# An antibody Fv against the strand surface of a Bacteroidales AAA family ATPase

The surface that this binder covered on its target, an AAA family ATPase from Bacteroidales, consisted mostly of β-strands. They displayed aromatic and aliphatic side chains alongside a few lysines and acidic residues. The binder was an antibody Fv, made of heavy-chain and light-chain variable domains. No experiments stand behind these structures or binding outcomes; all are predictions.

Target sequence: MGFYTKVEYHTNEGRIDLVLQTDQYIYIMEFKLNGTAEEALQQIKEKHYALPFEADSRKLLRIGINFSSKTRNIEKWLAED

Starting design: VH: QVQLVQSGAEVKKPGSSVKVSCKASGGSFSISIISWVRQAPGQGLEWMGWIFPIVGTVNYAQKFQGRVIITADESSNTAYMELNSLKSEDTAVYYCAKNPSLSPDFKDKALSIIFDIWGQGTMVTVSS VL: DIVLTQTPLSLPVSLGDQASISCRSSQSLVDSDGNTPLHWYLQKPGQSPKLLIYKVSNRASGVPDRFSGSGSGTDFTLKISRVEAEDLGVYFCSQSLSFSSVTFGAGTKLELK

Residues are numbered sequentially along each chain, not by an antibody scheme. Each variant was built from and compared with the current lead, the best design up to that point.

## CDR-H3 and the neighbouring loops

Predicted binding after heavy-chain L102→F/light-chain F99→W was worse than that of the current lead, the starting design. The leucine had rested against target I63 and W77, with a backbone hydrogen bond to target Y27, while the light-chain phenylalanine had covered target I74, E75 and K76. The variant could not be placed reliably on the target. Both swaps added bulk and may have crowded the interface, but their effects could not be separated.

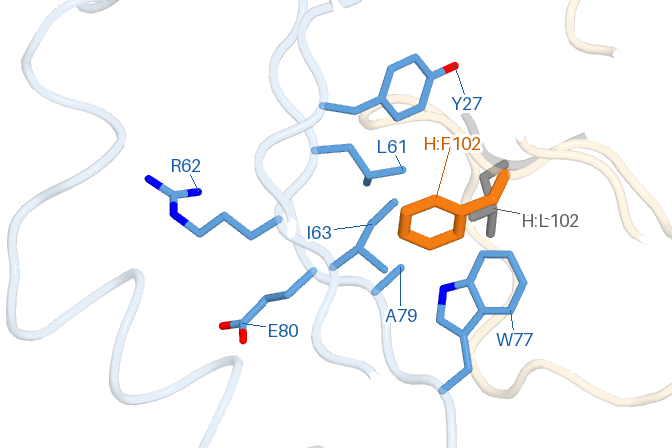
Heavy-chain L102→F is laid onto the earlier pose, with the old side chain gray, the new one orange and target residues, including Y27, I63 and W77, blue. These views use one predicted model apiece and draw its polar contacts as dashes; only those that persist from model to model count as bonds in the text.

The heavy-chain S103→G variant was predicted to bind the target worse. This CDR-H3 serine had touched target Y25, and no dependable arrangement emerged with glycine. Because glycine gives the backbone more freedom, the swap may have loosened the loop.

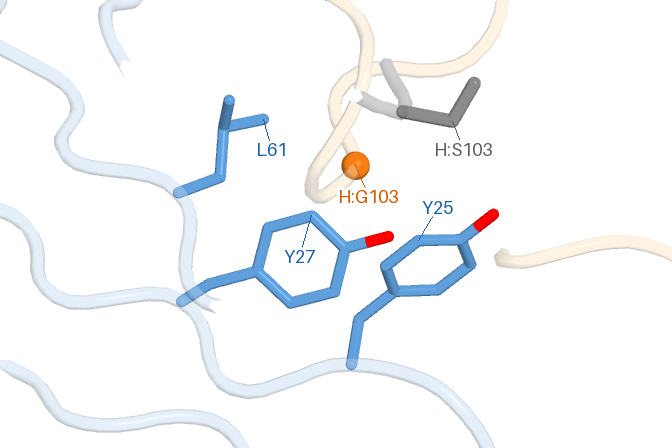
Heavy-chain S103→G is overlaid on the earlier pose beside target Y25, Y27 and L61.

With heavy-chain I31→S/P104→M in place, the binder underperformed the current lead in the predictions. The CDR-H1 isoleucine had met target L20 and Y27, and the CDR-H3 proline had met target Y25 and K59. The new contacts were uncertain. Serine offered less nonpolar surface and methionine lacked proline's backbone restraint, so either could have been responsible.

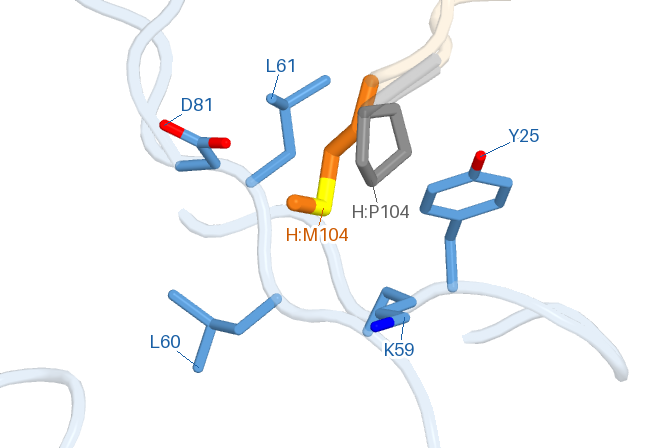
Heavy-chain P104→M appears with target Y25, K59, L61 and D81.

Under heavy-chain N59→D/L102→F, modelled binding was worse. The CDR-H2 asparagine had lain against target N73, and the leucine against target I63 and W77. No trustworthy complex showed what replaced these contacts. A second setback involving this phenylalanine suggested limited room, although it was never tested alone and aspartate's charge might also have mattered.

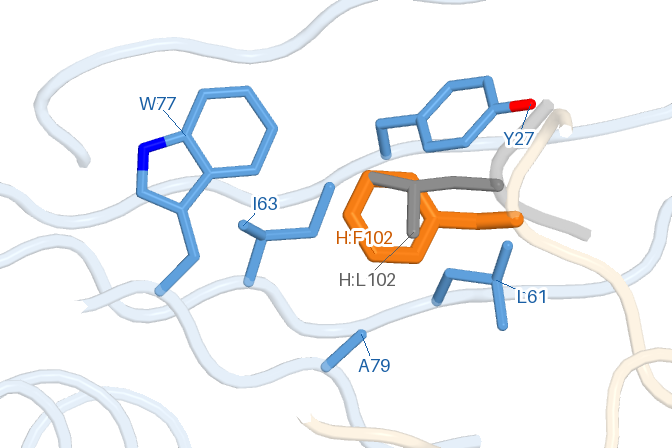
Heavy-chain L102→F is shown among target Y27, L61, I63, W77 and A79.

## CDR-H3 at the target's C-terminal end

The predicted interface for heavy-chain K109→W was worse than that of the current lead. Lysine had formed a salt bridge with target D81 and leaned on target A79, with which it also shared a backbone-to-backbone hydrogen bond. The variant's placement was unresolved, but a bulky, neutral tryptophan could not supply the salt bridge.

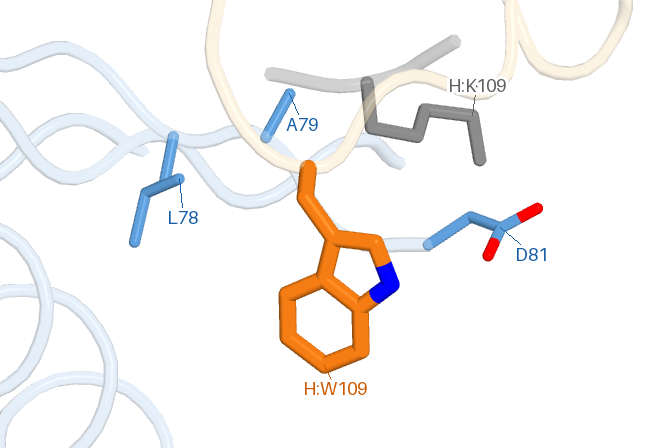
Heavy-chain K109→W is superimposed on the earlier pose near target L78, A79 and D81.

When heavy-chain K109→Q was put into the binder, expected affinity fell, again without a reliable binding geometry. Glutamine is polar, flexible and much slimmer than tryptophan. The two results together pointed toward the lost charge opposite target D81, rather than bulk alone.

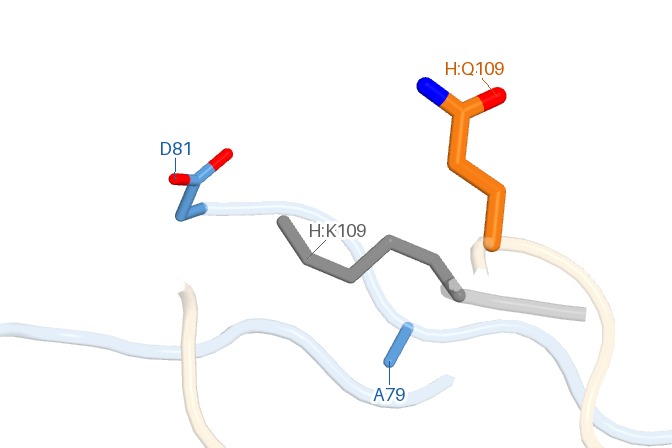
Heavy-chain K109→Q is drawn with target A79 and D81.

## CDR-H1, CDR-H2 and the base of CDR-H3

Computed binding after heavy-chain G27→I/I54→W was worse than that of the current lead. The CDR-H1 glycine had only grazed target Y4, whereas the CDR-H2 isoleucine had sat against target K6 and L18. Neither replacement could be located with confidence. Isoleucine might have strained a turn suited to glycine, or tryptophan might have been too large.

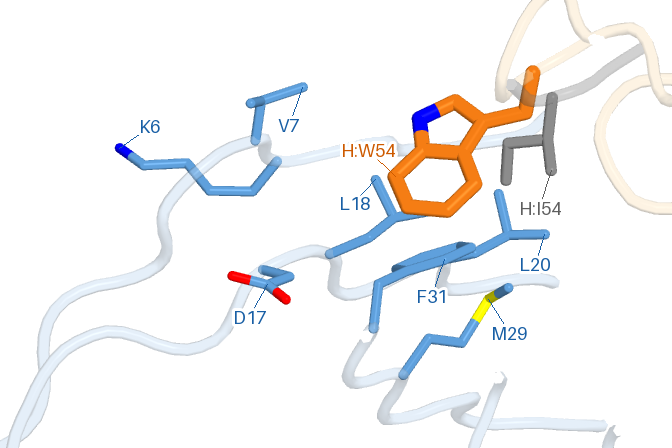
Heavy-chain I54→W appears with target K6, L18, L20, M29 and F31.

The heavy-chain I113→P variant was predicted to bind the target better and became the current lead. Neither residue made a lasting target contact from this CDR-H3 position, but heavy-chain P104 gained contact with target D81. Proline may have acted indirectly, restricting the loop to a shape that suited the surface.

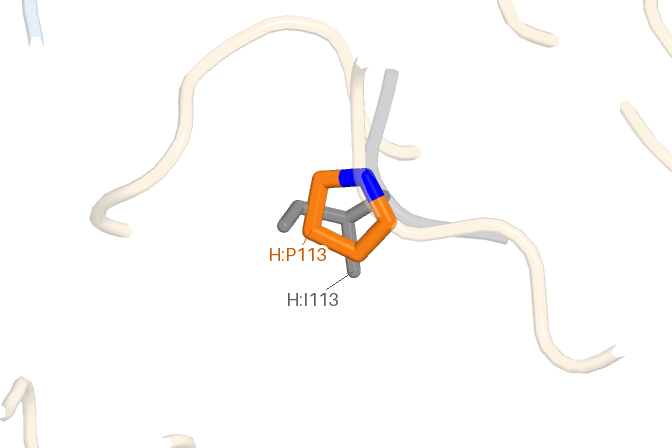
Heavy-chain I113→P is shown with no target residue near enough to draw.

With heavy-chain W50→L in place, the binder outperformed the current lead in the predictions, and this swap was kept too. The CDR-H2 tryptophan had touched target N73, while leucine had no steady partner. Nearby, heavy-chain F52, I54 and V55 gained contacts with target N73, W77 and I74, respectively. Heavy-chain I54 left target K6 and L20, and heavy-chain V55 left target F67. The smaller side chain perhaps let the loop settle differently.

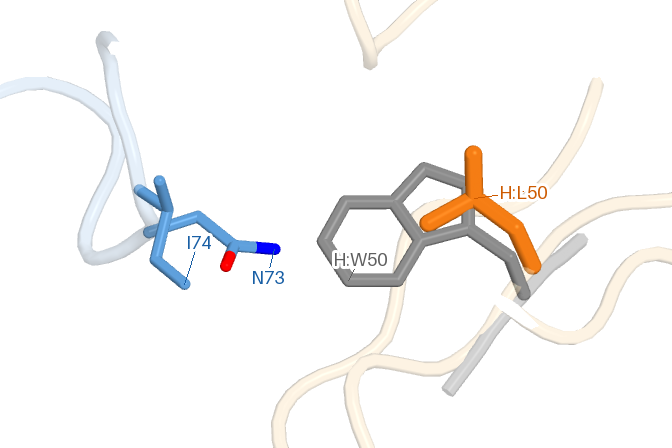
Heavy-chain W50→L is shown beside target N73 and I74.

## Polar positions in CDR-H3 and the H1 and L1 loops

Under heavy-chain S103→M/K109→H, predicted binding was far worse. Serine had contacted target Y25, and lysine had engaged target A79 and D81, but the variant gave no credible complex. Histidine is shorter than lysine and mostly neutral, so a lost salt bridge was again plausible. The larger methionine could also have contributed.

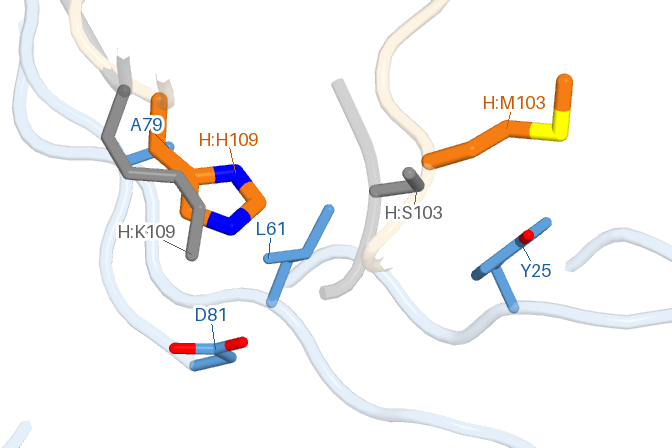
Heavy-chain S103→M/K109→H is drawn with target Y25, L61, A79 and D81.

The modelled interface for heavy-chain S30→T/D105→L was far worse than that of the current lead. The CDR-H1 serine had only brushed target L20, as the CDR-H3 aspartate had target K59, and the variant's position was uncertain. Removing a negative charge near that lysine may have hurt, but such faint contacts did not explain the size of the drop.

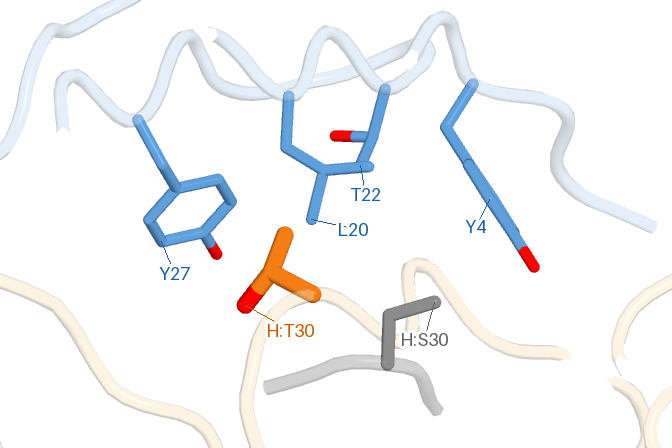
Heavy-chain S30→T is laid onto the earlier pose near target Y4, L20, T22 and Y27.

When heavy-chain K109→E/light-chain D33→N was introduced, predicted affinity fell steeply. The lysine had paired with target D81. The CDR-L1 aspartate had paired with target K76, despite lying near the like-charged target E38. Neither replacement held a steady contact, and the binder shifted, drawing heavy-chain I31 and I54 off target W77 and heavy-chain F52 off target N73. Losing the salt bridges probably outweighed any relief near target E38, and glutamate may have been repelled by target D81.

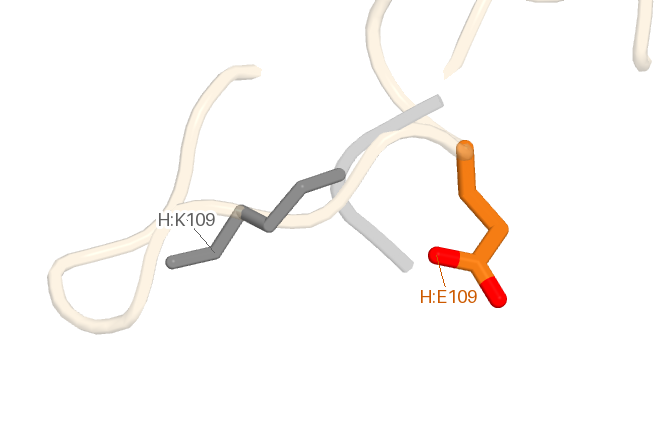
Heavy-chain K109→E is shown with the old binder laid onto the new pose and no target residue close enough to draw.

Expected binding after heavy-chain S101→I was far worse than that of the current lead. This CDR-H3 serine had no consistent target partner, and the variant could not be positioned reliably, so contacts offered no explanation. A larger, β-branched side chain may have disturbed the loop.

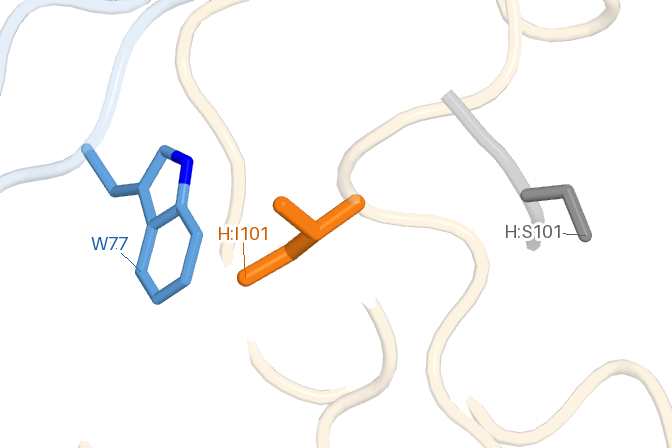
Heavy-chain S101→I is overlaid on the earlier pose beside target W77.

The heavy-chain I31→V/S103→D variant was predicted to bind far better and became the current lead. Isoleucine had reached target L20, Y27, M29 and W77, of which valine kept Y27 and M29. Aspartate gave up serine's contact with target Y25 and found no steady replacement.

The binder also moved. Heavy-chain I33 and L50 took over from heavy-chain F52 and I54 against target W77, and heavy-chain F52 left target N73 and gained target I65. The benefit may have come from this rearranged hydrophobic packing, although neither swap could be credited alone.

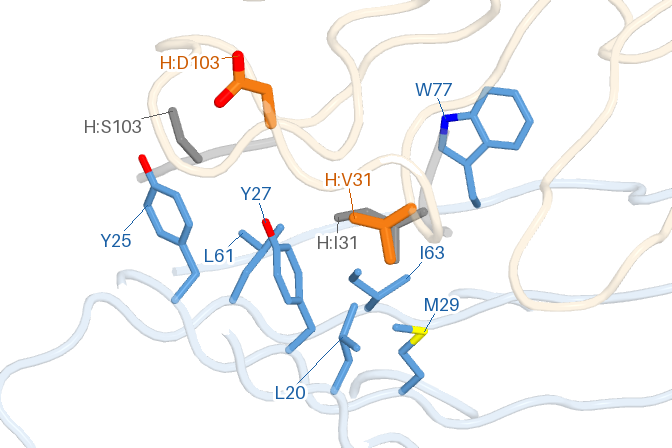
Heavy-chain I31→V/S103→D appears with target L20, Y25, Y27, M29 and W77.

## The patch around target F67, I74 and W77

With heavy-chain T57→F/V58→Y in place, the binder fell far short of the current lead in the predictions. In CDR-H2, phenylalanine retained threonine's partners, target F67, N73 and I74, while tyrosine lost valine's marginal contact with target R72 and N73. Heavy-chain F52 and L111 gained packing against target W77, and heavy-chain N59 gained a hydrogen bond to target N73. However, heavy-chain S28 lost its hydrogen bond to target Y27, and heavy-chain L50 and F52 parted from target W77 and I65, respectively. The added rings apparently disturbed the wider fit.

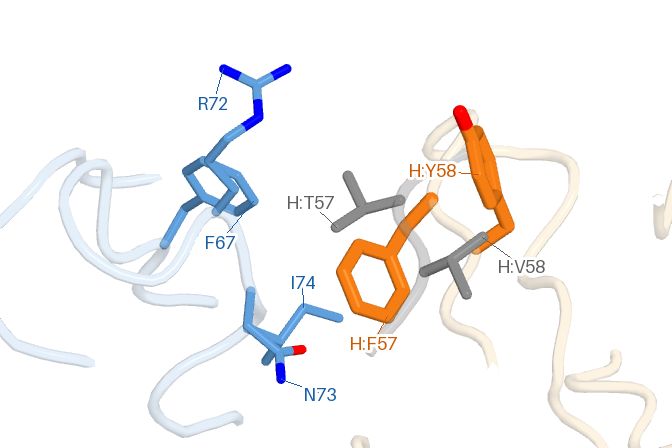
Heavy-chain T57→F/V58→Y is drawn with target F67, R72, N73 and I74.

Under heavy-chain V55→F, computed binding was far worse. The CDR-H2 valine had nestled against target F31 and F67, whereas phenylalanine met target F31, I65 and I74. Heavy-chain N59 and the backbone of heavy-chain V58 gained hydrogen bonds to target N73. Yet heavy-chain F52 moved from target I65 to W77, heavy-chain L50 left that tryptophan, and heavy-chain S28 again lost its bond to target Y27. The new ring seemed to have won contacts by displacing its neighbours.

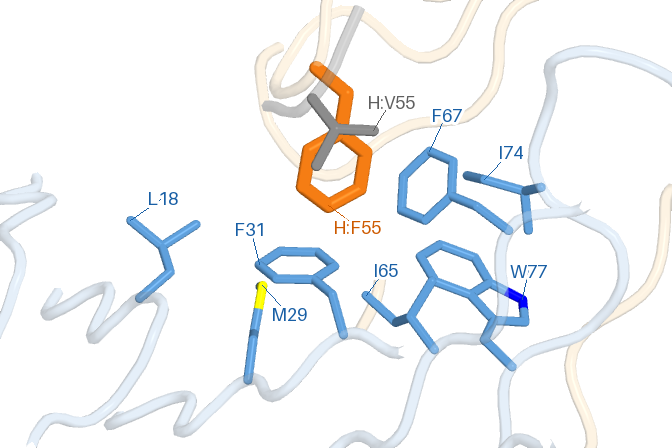
Heavy-chain V55→F is shown among target F31, I65, F67, I74 and W77.

The predicted interface for heavy-chain P113→K was far worse than that of the current lead. By this stage the proline rested on target W77, and lysine made no stable contact in its place. Heavy-chain S101 lost its packing against that tryptophan, and heavy-chain L111 lost its backbone hydrogen bond to it. The bond from heavy-chain S28 to target Y27 also disappeared, although light-chain F99 gained target I74. Proline had probably supplied both loop shape and a compact nonpolar surface.

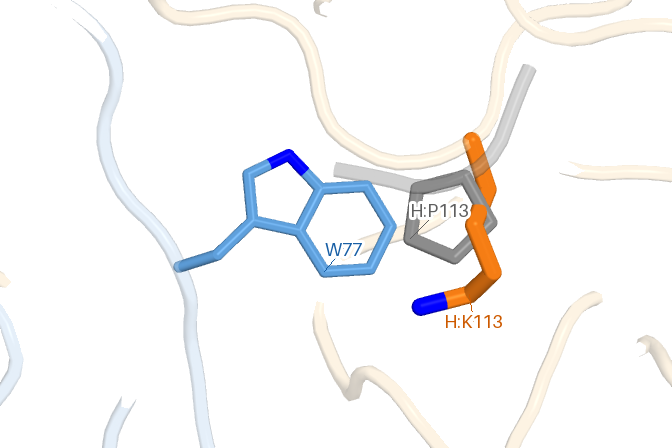
Heavy-chain P113→K is shown beside target W77.

When heavy-chain I33→M was put into the binder, expected affinity fell sharply. Both CDR-H1 side chains touched target W77, but with methionine that tryptophan lost its packing with heavy-chain L50 and its hydrogen bond with heavy-chain S101. Heavy-chain S28 also lost its bond to target Y27, while light-chain S32 gained one to target K76. The branched isoleucine apparently supported the surrounding fit better than the longer, flexible methionine.

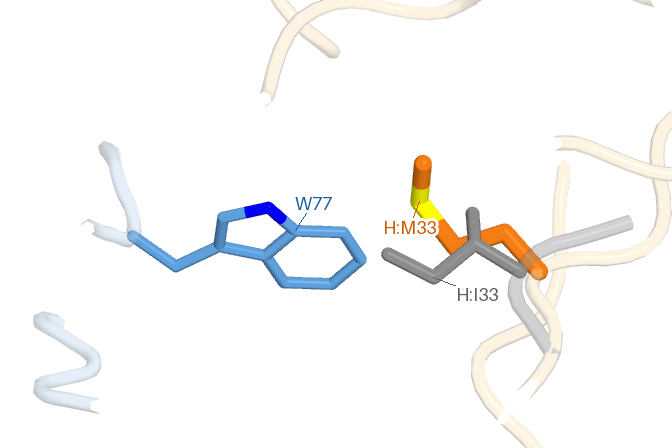
Heavy-chain I33→M is drawn with target W77.

## The whole interface

The best design carried heavy-chain I31→V/W50→L/S103→D/I113→P and an unchanged light chain. It was predicted to bind far better than the starting design, with moderate confidence in the modelled interface.

Final design: VH: QVQLVQSGAEVKKPGSSVKVSCKASGGSFSVSIISWVRQAPGQGLEWMGLIFPIVGTVNYAQKFQGRVIITADESSNTAYMELNSLKSEDTAVYYCAKNPSLDPDFKDKALSPIFDIWGQGTMVTVSS VL: DIVLTQTPLSLPVSLGDQASISCRSSQSLVDSDGNTPLHWYLQKPGQSPKLLIYKVSNRASGVPDRFSGSGSGTDFTLKISRVEAEDLGVYFCSQSLSFSSVTFGAGTKLELK

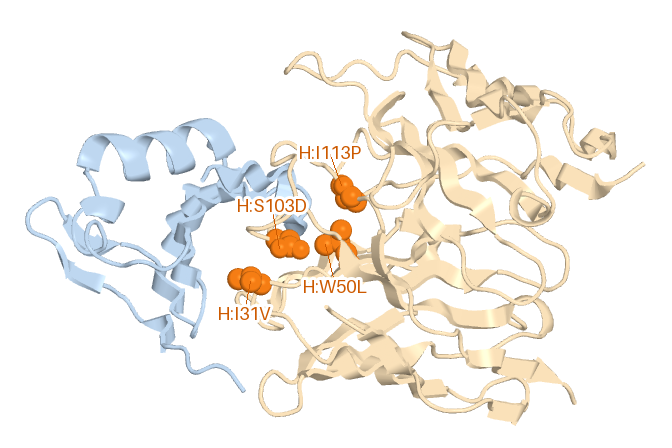
The whole final complex shows the target in pale blue, the binder in pale orange and the side chains that differ from the start as orange spheres.

The predictions favored compact side chains around target W77: nonpolar heavy-chain I33, L50 and P113, with heavy-chain S101 and the backbone of heavy-chain L111 supplying hydrogen bonds. Light-chain F99 added aromatic packing there. Across the remaining hydrophobic surface, heavy-chain V31 met target Y27 and M29, heavy-chain F52 met target I65 and I74, and heavy-chain L102 met target I63. Aliphatic heavy-chain I54 and V55 between them covered target L18, L20, M29, F31 and F67.

The favored design also matched charges, pairing heavy-chain K109 with target D81, heavy-chain D105 with target K59, and light-chain D33 with target K76. Single swaps tested only the first of these pairs. The hydrogen bond from heavy-chain S28 to target Y27 was a further mark of the preferred fit.

The predictions argued against removing the positive charge at heavy-chain 109, enlarging heavy-chain 55 or 101, and placing a flexible methionine, glycine or lysine at heavy-chain 33, 103 or 113, respectively. They favored a restrained CDR-H3, intact salt bridges and hydrophobic side chains small enough to leave their neighbours in place.